The starting design is a 115-residue nanobody that sits against a largely helical face of its target, a bacterial carrier domain-containing protein.

Target sequence: MHDKLVLLFADELDVDPATLNDASSPDTVDSWDSLAAMRLVAAIETVFSVSLSARDVMRMRTIGIAREVLQAKGADI

Starting binder: QLQLVESGGGLVQAGGSMRLSCAASRNITDYVVGWHRQAPGKQRELVAKIYGRVENYADSVKGRFTISRDNTKNTVYLQMNSLKVEDTAVYYCAAVFKDTGQQYWGQGTQVTVSS

Modelled complex:
């Protein structure tokens, strides 16, 4: 069973959630290009009802870091 | 633009079940769709929302309510089990476009749980 954040990334990147983990990054997922990165930020903000600053976005280089940022903002992951 | 029509509300006894439907006028893949409720004298509160496979629930309904979607019918469902009198409220469907945050709301459907 996959957590909410992994499922969100899988949906936006159009990949099987079983292929994703906290180490997943633009270097390991071919579909994670700059356009997808922008869509992921928008989806995360809307789905989890959070606001991401430019610094938050720059820090979110892996799913694991995105999880840490969202947890610090109190998101219901 | 996007129109949402709720159905399925009504009167039910405590402990019973009810399913609400929210039919959208077009494809809802790019929307976070959810249910909010407002009881008399209270603020409207989020009950559940769904985007893709991601589901979120208010603590007060976890384990009793299930949100789901059927993309082929552009419809989102709220299955409500083990209903309590405190679930009595007008239930509103809402959709939020993920790219802009634009919100669309349905008219609401009354759910009344009697003891």
């Amino acid at each position: 069973m996959h957590d909410k954040l992994v499922l969100l990334f899988a949906d936006e990147l159009d990949v099987d959630p079983a292929t994703l983990n906290d180490a997943s990054s633009p270097d390991t997922v071919d579909s994670w290009d700059s356009l997808a990165a922008m869509r992921l930020v928008a989806a995360i903000e809307t789905v989890f009802s959070v606001s991401l600053s430019a610094r938050d976005v720059m820090r979110m280089r892996t799913i694991g870091i995105a999880r840490e940022v969202l947890q610090a903002k109190g998101a219901d992951i | 633009q996007l129109q949402l029509v709720e159905s399925g509300g009504g009167l039910v006894q405590a402990g019973g079940s009810m399913r609400l439907s929210c039919a959208a006028s077009r494809n809802i893949t790019d929307y976070v769709v959810g249910w909010h409720r407002q009881a008399p004298g209270k603020q409207r509160e989020l009950v559940a929302k769904i985007y893709g496979r991601v589901e979120n629930y208010a603590d007060s309904v976890k384990g009793r309510f299930t949100i789901s979607r059927d993309n082929t019918k552009n419809t989102v469902y709220l299955q409500m089990n083990s209903l309590k009198v405190e679930d009595t409220a007008v239930y509103y469907c809402a959709a939020v476009f993920k790219d802009t945050g634009q919100q669309y709301w349905g008219q609401g459907t009354q759910v009344t749980v009697s003891s």

Every structure here is predicted, and every verdict on binding is computed from those structures rather than measured. Residues are numbered sequentially along each chain, not by an antibody scheme.

The binder's CDR2 makes most of the contacts. Its Lys49 hydrogen bonds to target Ser49 and the Val47 backbone. Its Tyr51 lies against target Leu8, Glu12 and Val47, hydrogen bonding to Glu12. Its Arg53 rests on target Leu7 and Pro17 and holds Asp11 through a salt bridge and a backbone hydrogen bond. Its Val54 nestles among target Lys4, Leu7, Leu8 and Val47, and its Glu55 backbone bonds to Lys4.

From CDR1, Val32 meets target Thr46 and Val47. From CDR3, Val96 and Lys98 also meet Thr46, with Lys98 adding a backbone hydrogen bond there and reaching target Ala43. Each mutant is compared with the parent sequence, the best design so far.

## Mutant 1: positions 51, 54 and 98

Problem: Is binding gained or reduced with Y51T, V54F and K98N?

Solution: Reduced, by prediction. The mutant has no reliable placement, so we must reason from the old contacts. Threonine probably cannot reach target Glu12 as tyrosine does, phenylalanine may crowd target Leu7 and Leu8, and asparagine offers less chain to lay across Ala43 and Thr46.

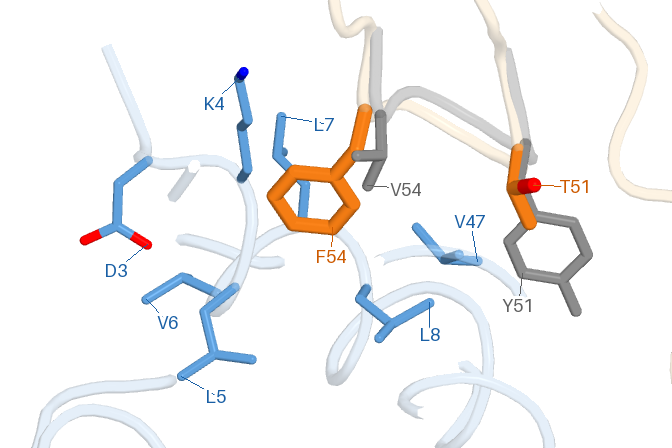
Y51T and V54F overlaid on the parent pose near target Leu7, Leu8 and Val47, with old side chains gray, new ones orange and target residues blue. Here and below, any dashes link polar atoms that lie close in one sampled model; some don't hold up in repeat predictions, and the text doesn't count them.

## Mutant 2: positions 49, 53 and 55

Problem: How do K49V, R53S and E55D alter the way the binder recognises the target?

Solution: Predicted recognition worsens. The new contacts are uncertain, but valine cannot supply lysine's side-chain hydrogen bonds to target Val47 and Ser49, and serine cannot form a salt bridge with Asp11. Binder position 55 bonds through its backbone, so its role is less clear.

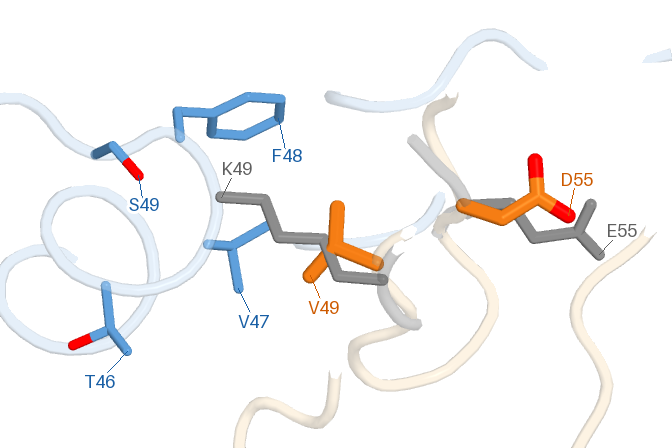
K49V and E55D overlaid on the parent pose, with target Val47 and Ser49.

## Mutant 3: positions 53 and 56

Problem: Is the R53K, N56W mutant predicted to bind more strongly?

Solution: No, it appears comparable. Binder Lys53 keeps target Leu7 and the backbone bond to Asp11, but loses the salt bridge and Pro17. Where binder Asn56 only grazes the target, Trp56 leans on Asp76 and hydrogen bonds to it. Loss and gain may cancel, and neither substitution is kept.

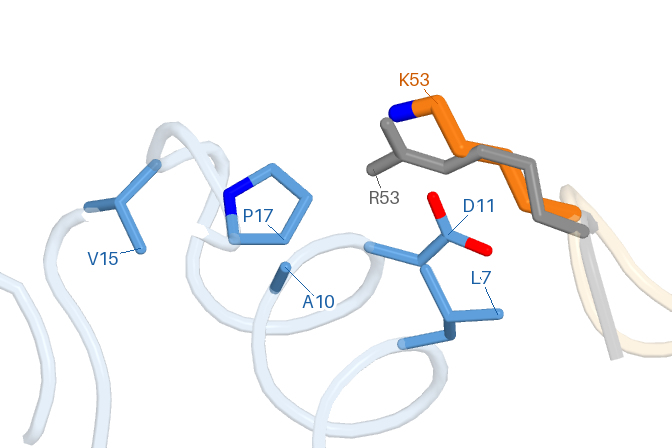
R53K beside target Leu7, Asp11 and Pro17.

## Mutant 4: positions 49 and 96

Problem: Is binding gained or reduced with K49F and V96L?

Solution: Predicted binding is reduced. No dependable structure emerges, though a phenyl ring cannot donate the hydrogen bonds that binder Lys49 gives target Val47 and Ser49. Leucine might also fit target Thr46 less well than valine.

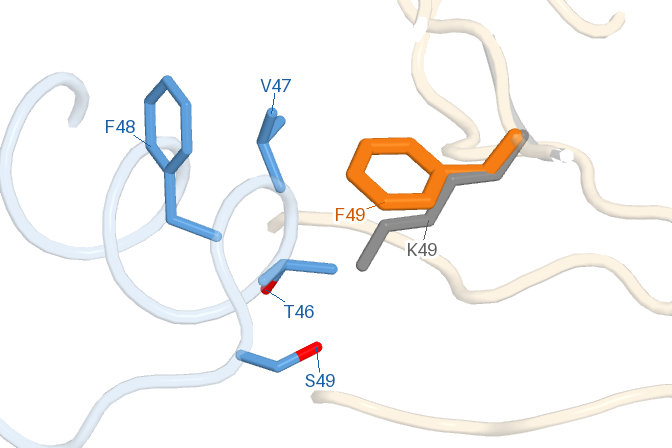
K49F overlaid on the parent pose near target Val47 and Ser49.

## Mutant 5: positions 32, 52 and 55

Problem: How do V32L, G52D and E55R alter recognition?

Solution: It is predicted to worsen, and the binder's position is unresolved. Binder Gly52 just brushes target Asp11, so aspartate there could be repelled by Asp11 and Glu12. A larger residue against target Thr46 and Val47, or arginine near the positive Lys4, could also contribute.

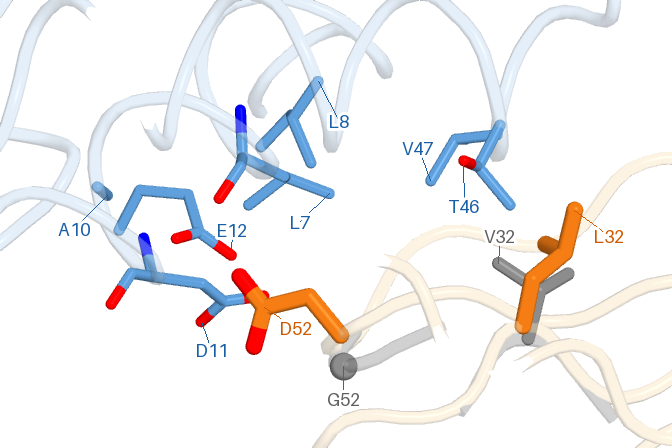
V32L and G52D overlaid on the parent pose near target Asp11, Glu12, Thr46 and Val47.

## Mutant 6: positions 52 and 96

Problem: Is the G52M, V96F mutant expected to bind more strongly?

Solution: No, it appears about the same, and the parent sequence stays. Both substitutions add uncharged bulk, at positions that face target Asp11 and Thr46 in the parent. Without a trustworthy pose, contacts cannot explain this tolerance.

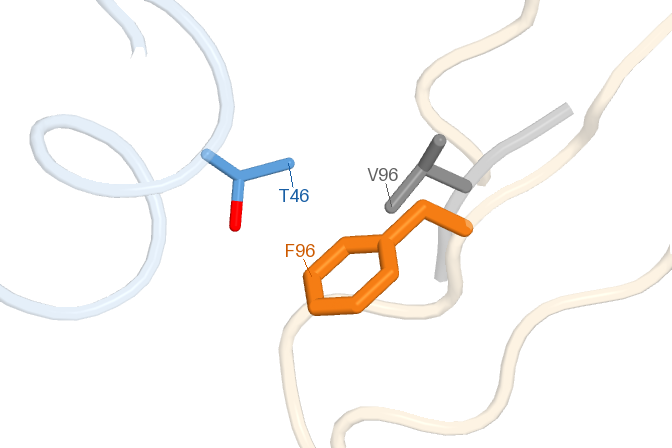
V96F beside target Thr46.

## Mutant 7: positions 52 and 96 again

Problem: Is binding gained or reduced with G52E and V96D?

Solution: Reduced, as computed. The geometry is uncertain, but since these positions accept larger residues in the previous mutant, charge is a likelier cause than size. Glutamate would approach target Asp11, and aspartate would replace a nonpolar contact on Thr46 with a group that prefers water.

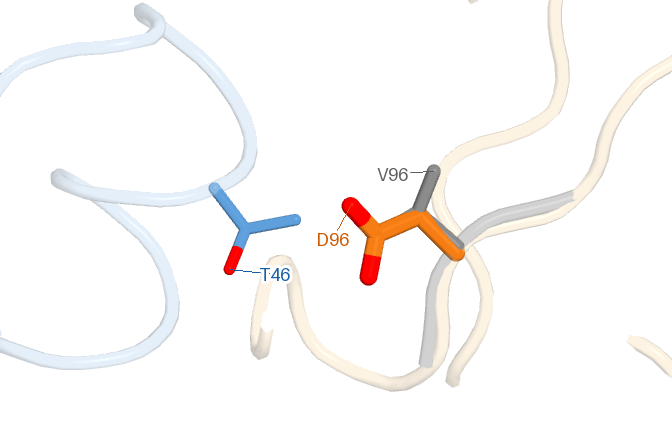
V96D overlaid on the parent pose beside target Thr46.

## Mutant 8: positions 51 and 52

Problem: What do Y51F and G52D do to recognition?

Solution: Modelled recognition worsens, with no settled pose. Phenylalanine keeps the ring of binder Tyr51 but lacks the hydroxyl that bonds to target Glu12, while aspartate again brings negative charge to an acidic patch. Either could be responsible.

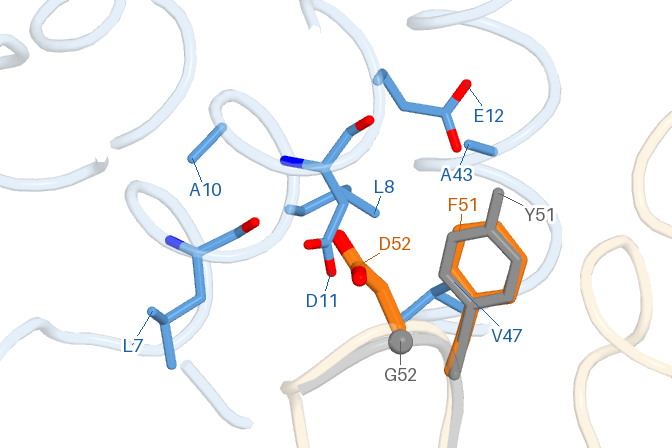
Y51F and G52D overlaid on the parent pose near target Leu8, Asp11 and Glu12.

## Mutant 9: positions 51 and 57

Problem: Is the Y51R, Y57D mutant predicted to bind more strongly?

Solution: No, it appears to bind more weakly, and cannot be placed reliably. Arginine could in principle pair with target Glu12, but may cover Leu8 and Val47 less well than a ring. Binder Tyr57 only skims target Asp76, which could repel an aspartate.

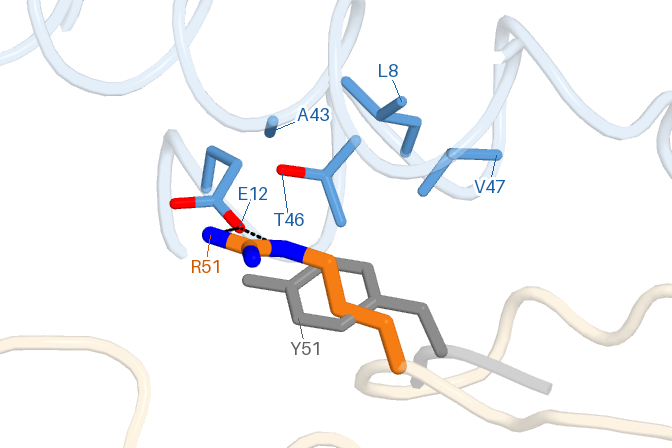
Y51R with target Leu8, Glu12 and Val47.

## Mutant 10: positions 52 and 55

Problem: Is binding gained or reduced with G52A and E55A?

Solution: The prediction is reduced binding. Contacts explain little: the new pose is unclear, binder Gly52 hardly meets target Asp11, and alanine could still make the backbone bond to Lys4. Losing a negative charge near that lysine is one possibility.

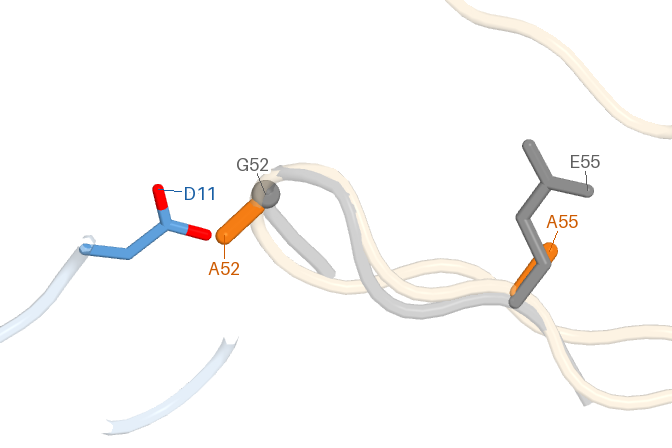
E55A and G52A overlaid on the parent pose, with target Asp11.

## Mutant 11: positions 51 and 96

Problem: How do Y51D and V96T alter recognition?

Solution: It is expected to worsen. No firm arrangement is found, but aspartate would remove the ring from target Leu8 and Val47 and set a like charge near Glu12. Threonine keeps valine's shape while making the surface facing target Thr46 more polar.

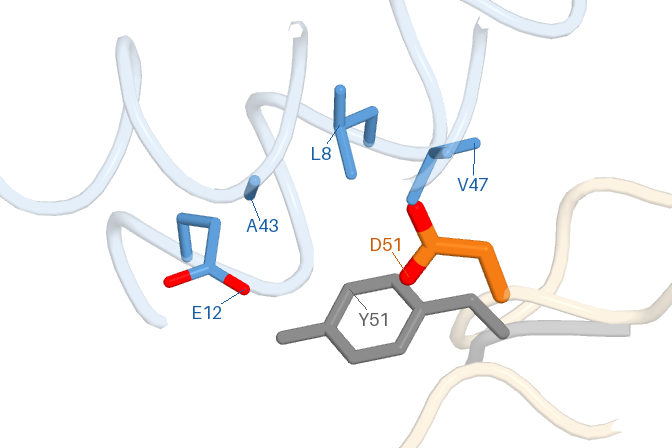
Y51D overlaid on the parent pose near target Leu8, Glu12 and Val47.

## Mutant 12: positions 54 and 56

Problem: Is the V54W, N56M mutant predicted to bind more strongly?

Solution: No, it appears weaker, so the starting design remains the parent sequence. Binder Val54 already sits close against target Lys4, Leu7, Leu8 and Val47, probably leaving too little room for tryptophan. With the pose in doubt, we cannot tell what methionine adds to asparagine's faint contacts.

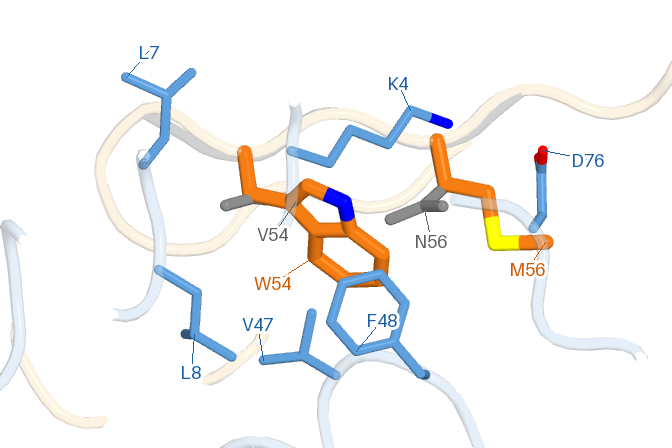
V54W and N56M overlaid on the parent pose near target Lys4, Leu7, Leu8 and Asp76.

## Mutant 13: positions 56, 96 and 97

Problem: Is binding gained or reduced with N56L, V96I and F97Y?

Solution: Gained, by a large predicted margin. Binder Leu56 settles against target Lys4 and Asp76, which asparagine only grazes. Ile96 retains the contact with target Thr46, while Tyr97 has no consistent contact in place of phenylalanine's glancing one. Closer packing at 56 is the likeliest explanation, although no mutant isolates it. All three substitutions enter the parent sequence.

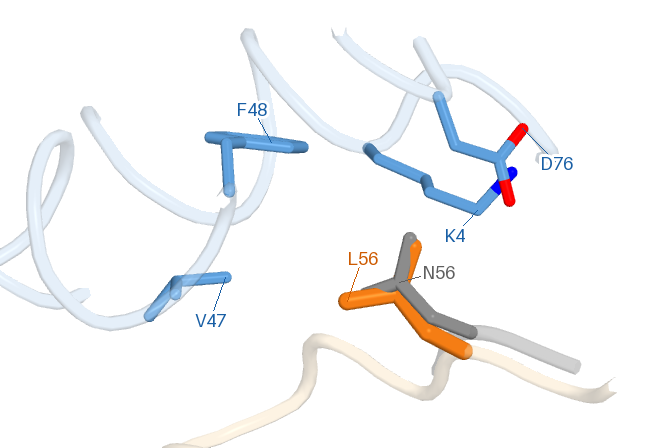
N56L among target Lys4, Val47, Phe48 and Asp76.

## Mutant 14: positions 53 and 54

Problem: How do R53K and V54Y alter recognition relative to this new parent?

Solution: Predicted recognition worsens greatly, leaving no convincing pose. Lysine may forfeit target Pro17 and the Asp11 salt bridge, as in mutant 3. That mutant holds level, however, so suspicion also falls on tyrosine, which may not fit valine's place against target Lys4, Leu7 and Leu8.

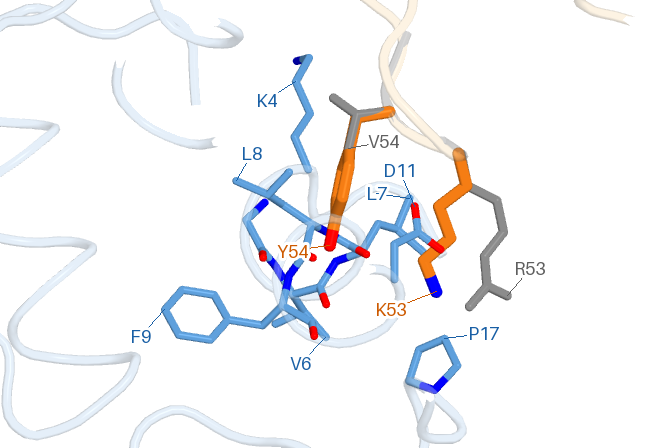
V54Y and R53K overlaid on the parent pose near target Leu7, Leu8, Asp11 and Pro17.

## Mutant 15: positions 52 and 56

Problem: Is the G52K, L56I mutant predicted to bind more strongly?

Solution: Yes, it appears to. Where glycine offers almost nothing, binder Lys52 lies along target Asp11 and forms a salt bridge with Glu12. Binder Ile56 keeps target Lys4 but trades Asp76 for Val47 and Phe48, more natural partners for a hydrocarbon side chain. Both substitutions plausibly help, and both are carried forward.

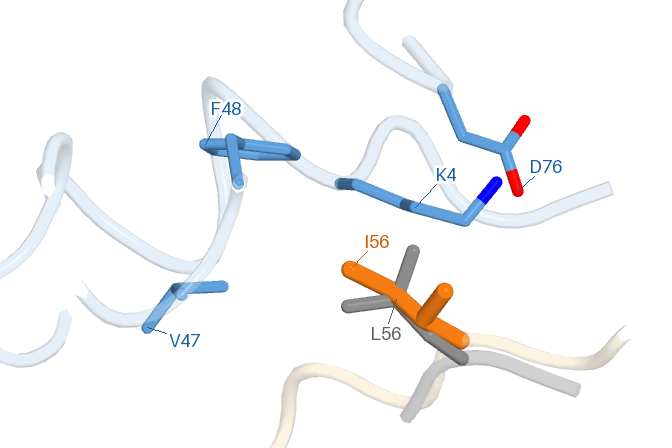
L56I among target Lys4, Val47, Phe48 and Asp76.

## Mutant 16: positions 96 and 99

Problem: Is binding gained or reduced with I96V and D99F?

Solution: Predicted binding is gained. Binder Asp99 scarcely reaches target Ala42, whereas Phe99 rests against both Arg39 and Ala42. The restored Val96 meets target Thr46, as isoleucine does. Elsewhere, binder Lys98 gains contact with target Ala42 and a salt bridge to Glu12, while Tyr51 leaves target Leu8. The broader CDR3 footprint probably accounts for the gain, and both substitutions join the parent sequence.

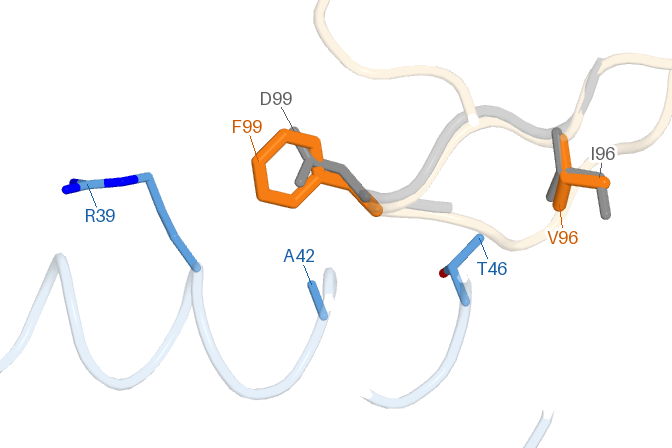
D99F and I96V beside target Arg39, Ala42 and Thr46.

## Mutant 17: positions 51, 53 and 55

Problem: How do Y51Q, R53W and E55T alter recognition?

Solution: It is predicted to worsen sharply, so the parent sequence stands. Binder Gln51 merely skims target Asp11 and Val47, losing tyrosine's packing and its hydrogen bond to Glu12. Trp53 still touches target Asp11, but without the salt bridge, backbone bond or Pro17 contact. Thr55 makes a backbone bond to target Lys4, which Glu55 by now only brushes, yet this apparently cannot compensate. The losses also spread: binder Lys52 gives up its bridge to target Glu12, Val54 its contact with Leu8, and Ile56 its contact with Lys4.

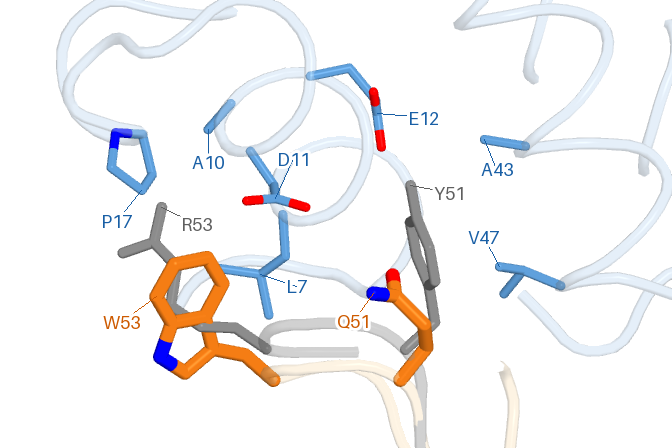
R53W and Y51Q near target Asp11, Glu12, Pro17 and Val47.

## What this target wants

The best design is mutant 16, which carries G52K, N56I, F97Y and D99F relative to the start. It is predicted to bind far better, through a confidently modelled interface.

Final binder: QLQLVESGGGLVQAGGSMRLSCAASRNITDYVVGWHRQAPGKQRELVAKIYKRVEIYADSVKGRFTISRDNTKNTVYLQMNSLKVEDTAVYYCAAVYKFTGQQYWGQGTQVTVSS

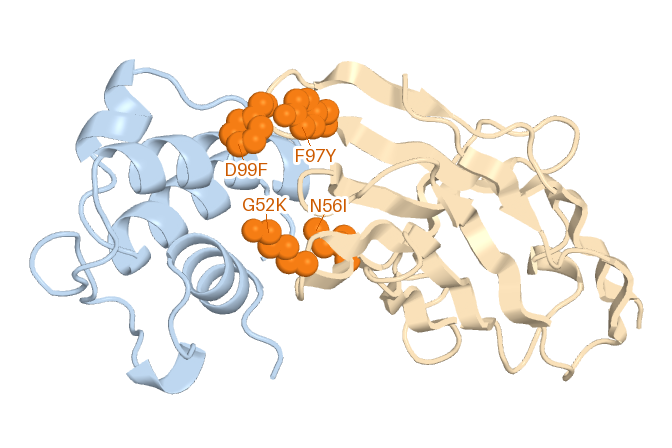
The final complex, with the target pale blue, the binder pale orange and side chains that differ from the start as orange spheres.

Because substitutions always come in groups, preferences at single positions are inferences. Around target Asp11 and Glu12, the predictions favor positive charge and hydrogen bond donors: binder Lys52, Arg53 and Lys98, with Tyr51 supplying both a hydroxyl and a ring. They also favor keeping binder Lys49 as a donor to target Ser49 and the Val47 backbone.

For packing, they favor nonpolar side chains of fitting size: compact Val54 against target Leu7 and Leu8, Ile56 against target Val47 and Phe48, Val32 and a hydrophobic residue such as Val96 at target Thr46, and aromatic Phe99 over target Arg39 and Ala42.

They argue against acidic residues at binder positions 52 and 96, aromatic bulk at 54, and replacing Lys49 or Tyr51. Glu55 is also best left alone, since every mutant that changes it fares worse, although its contacts do not show why.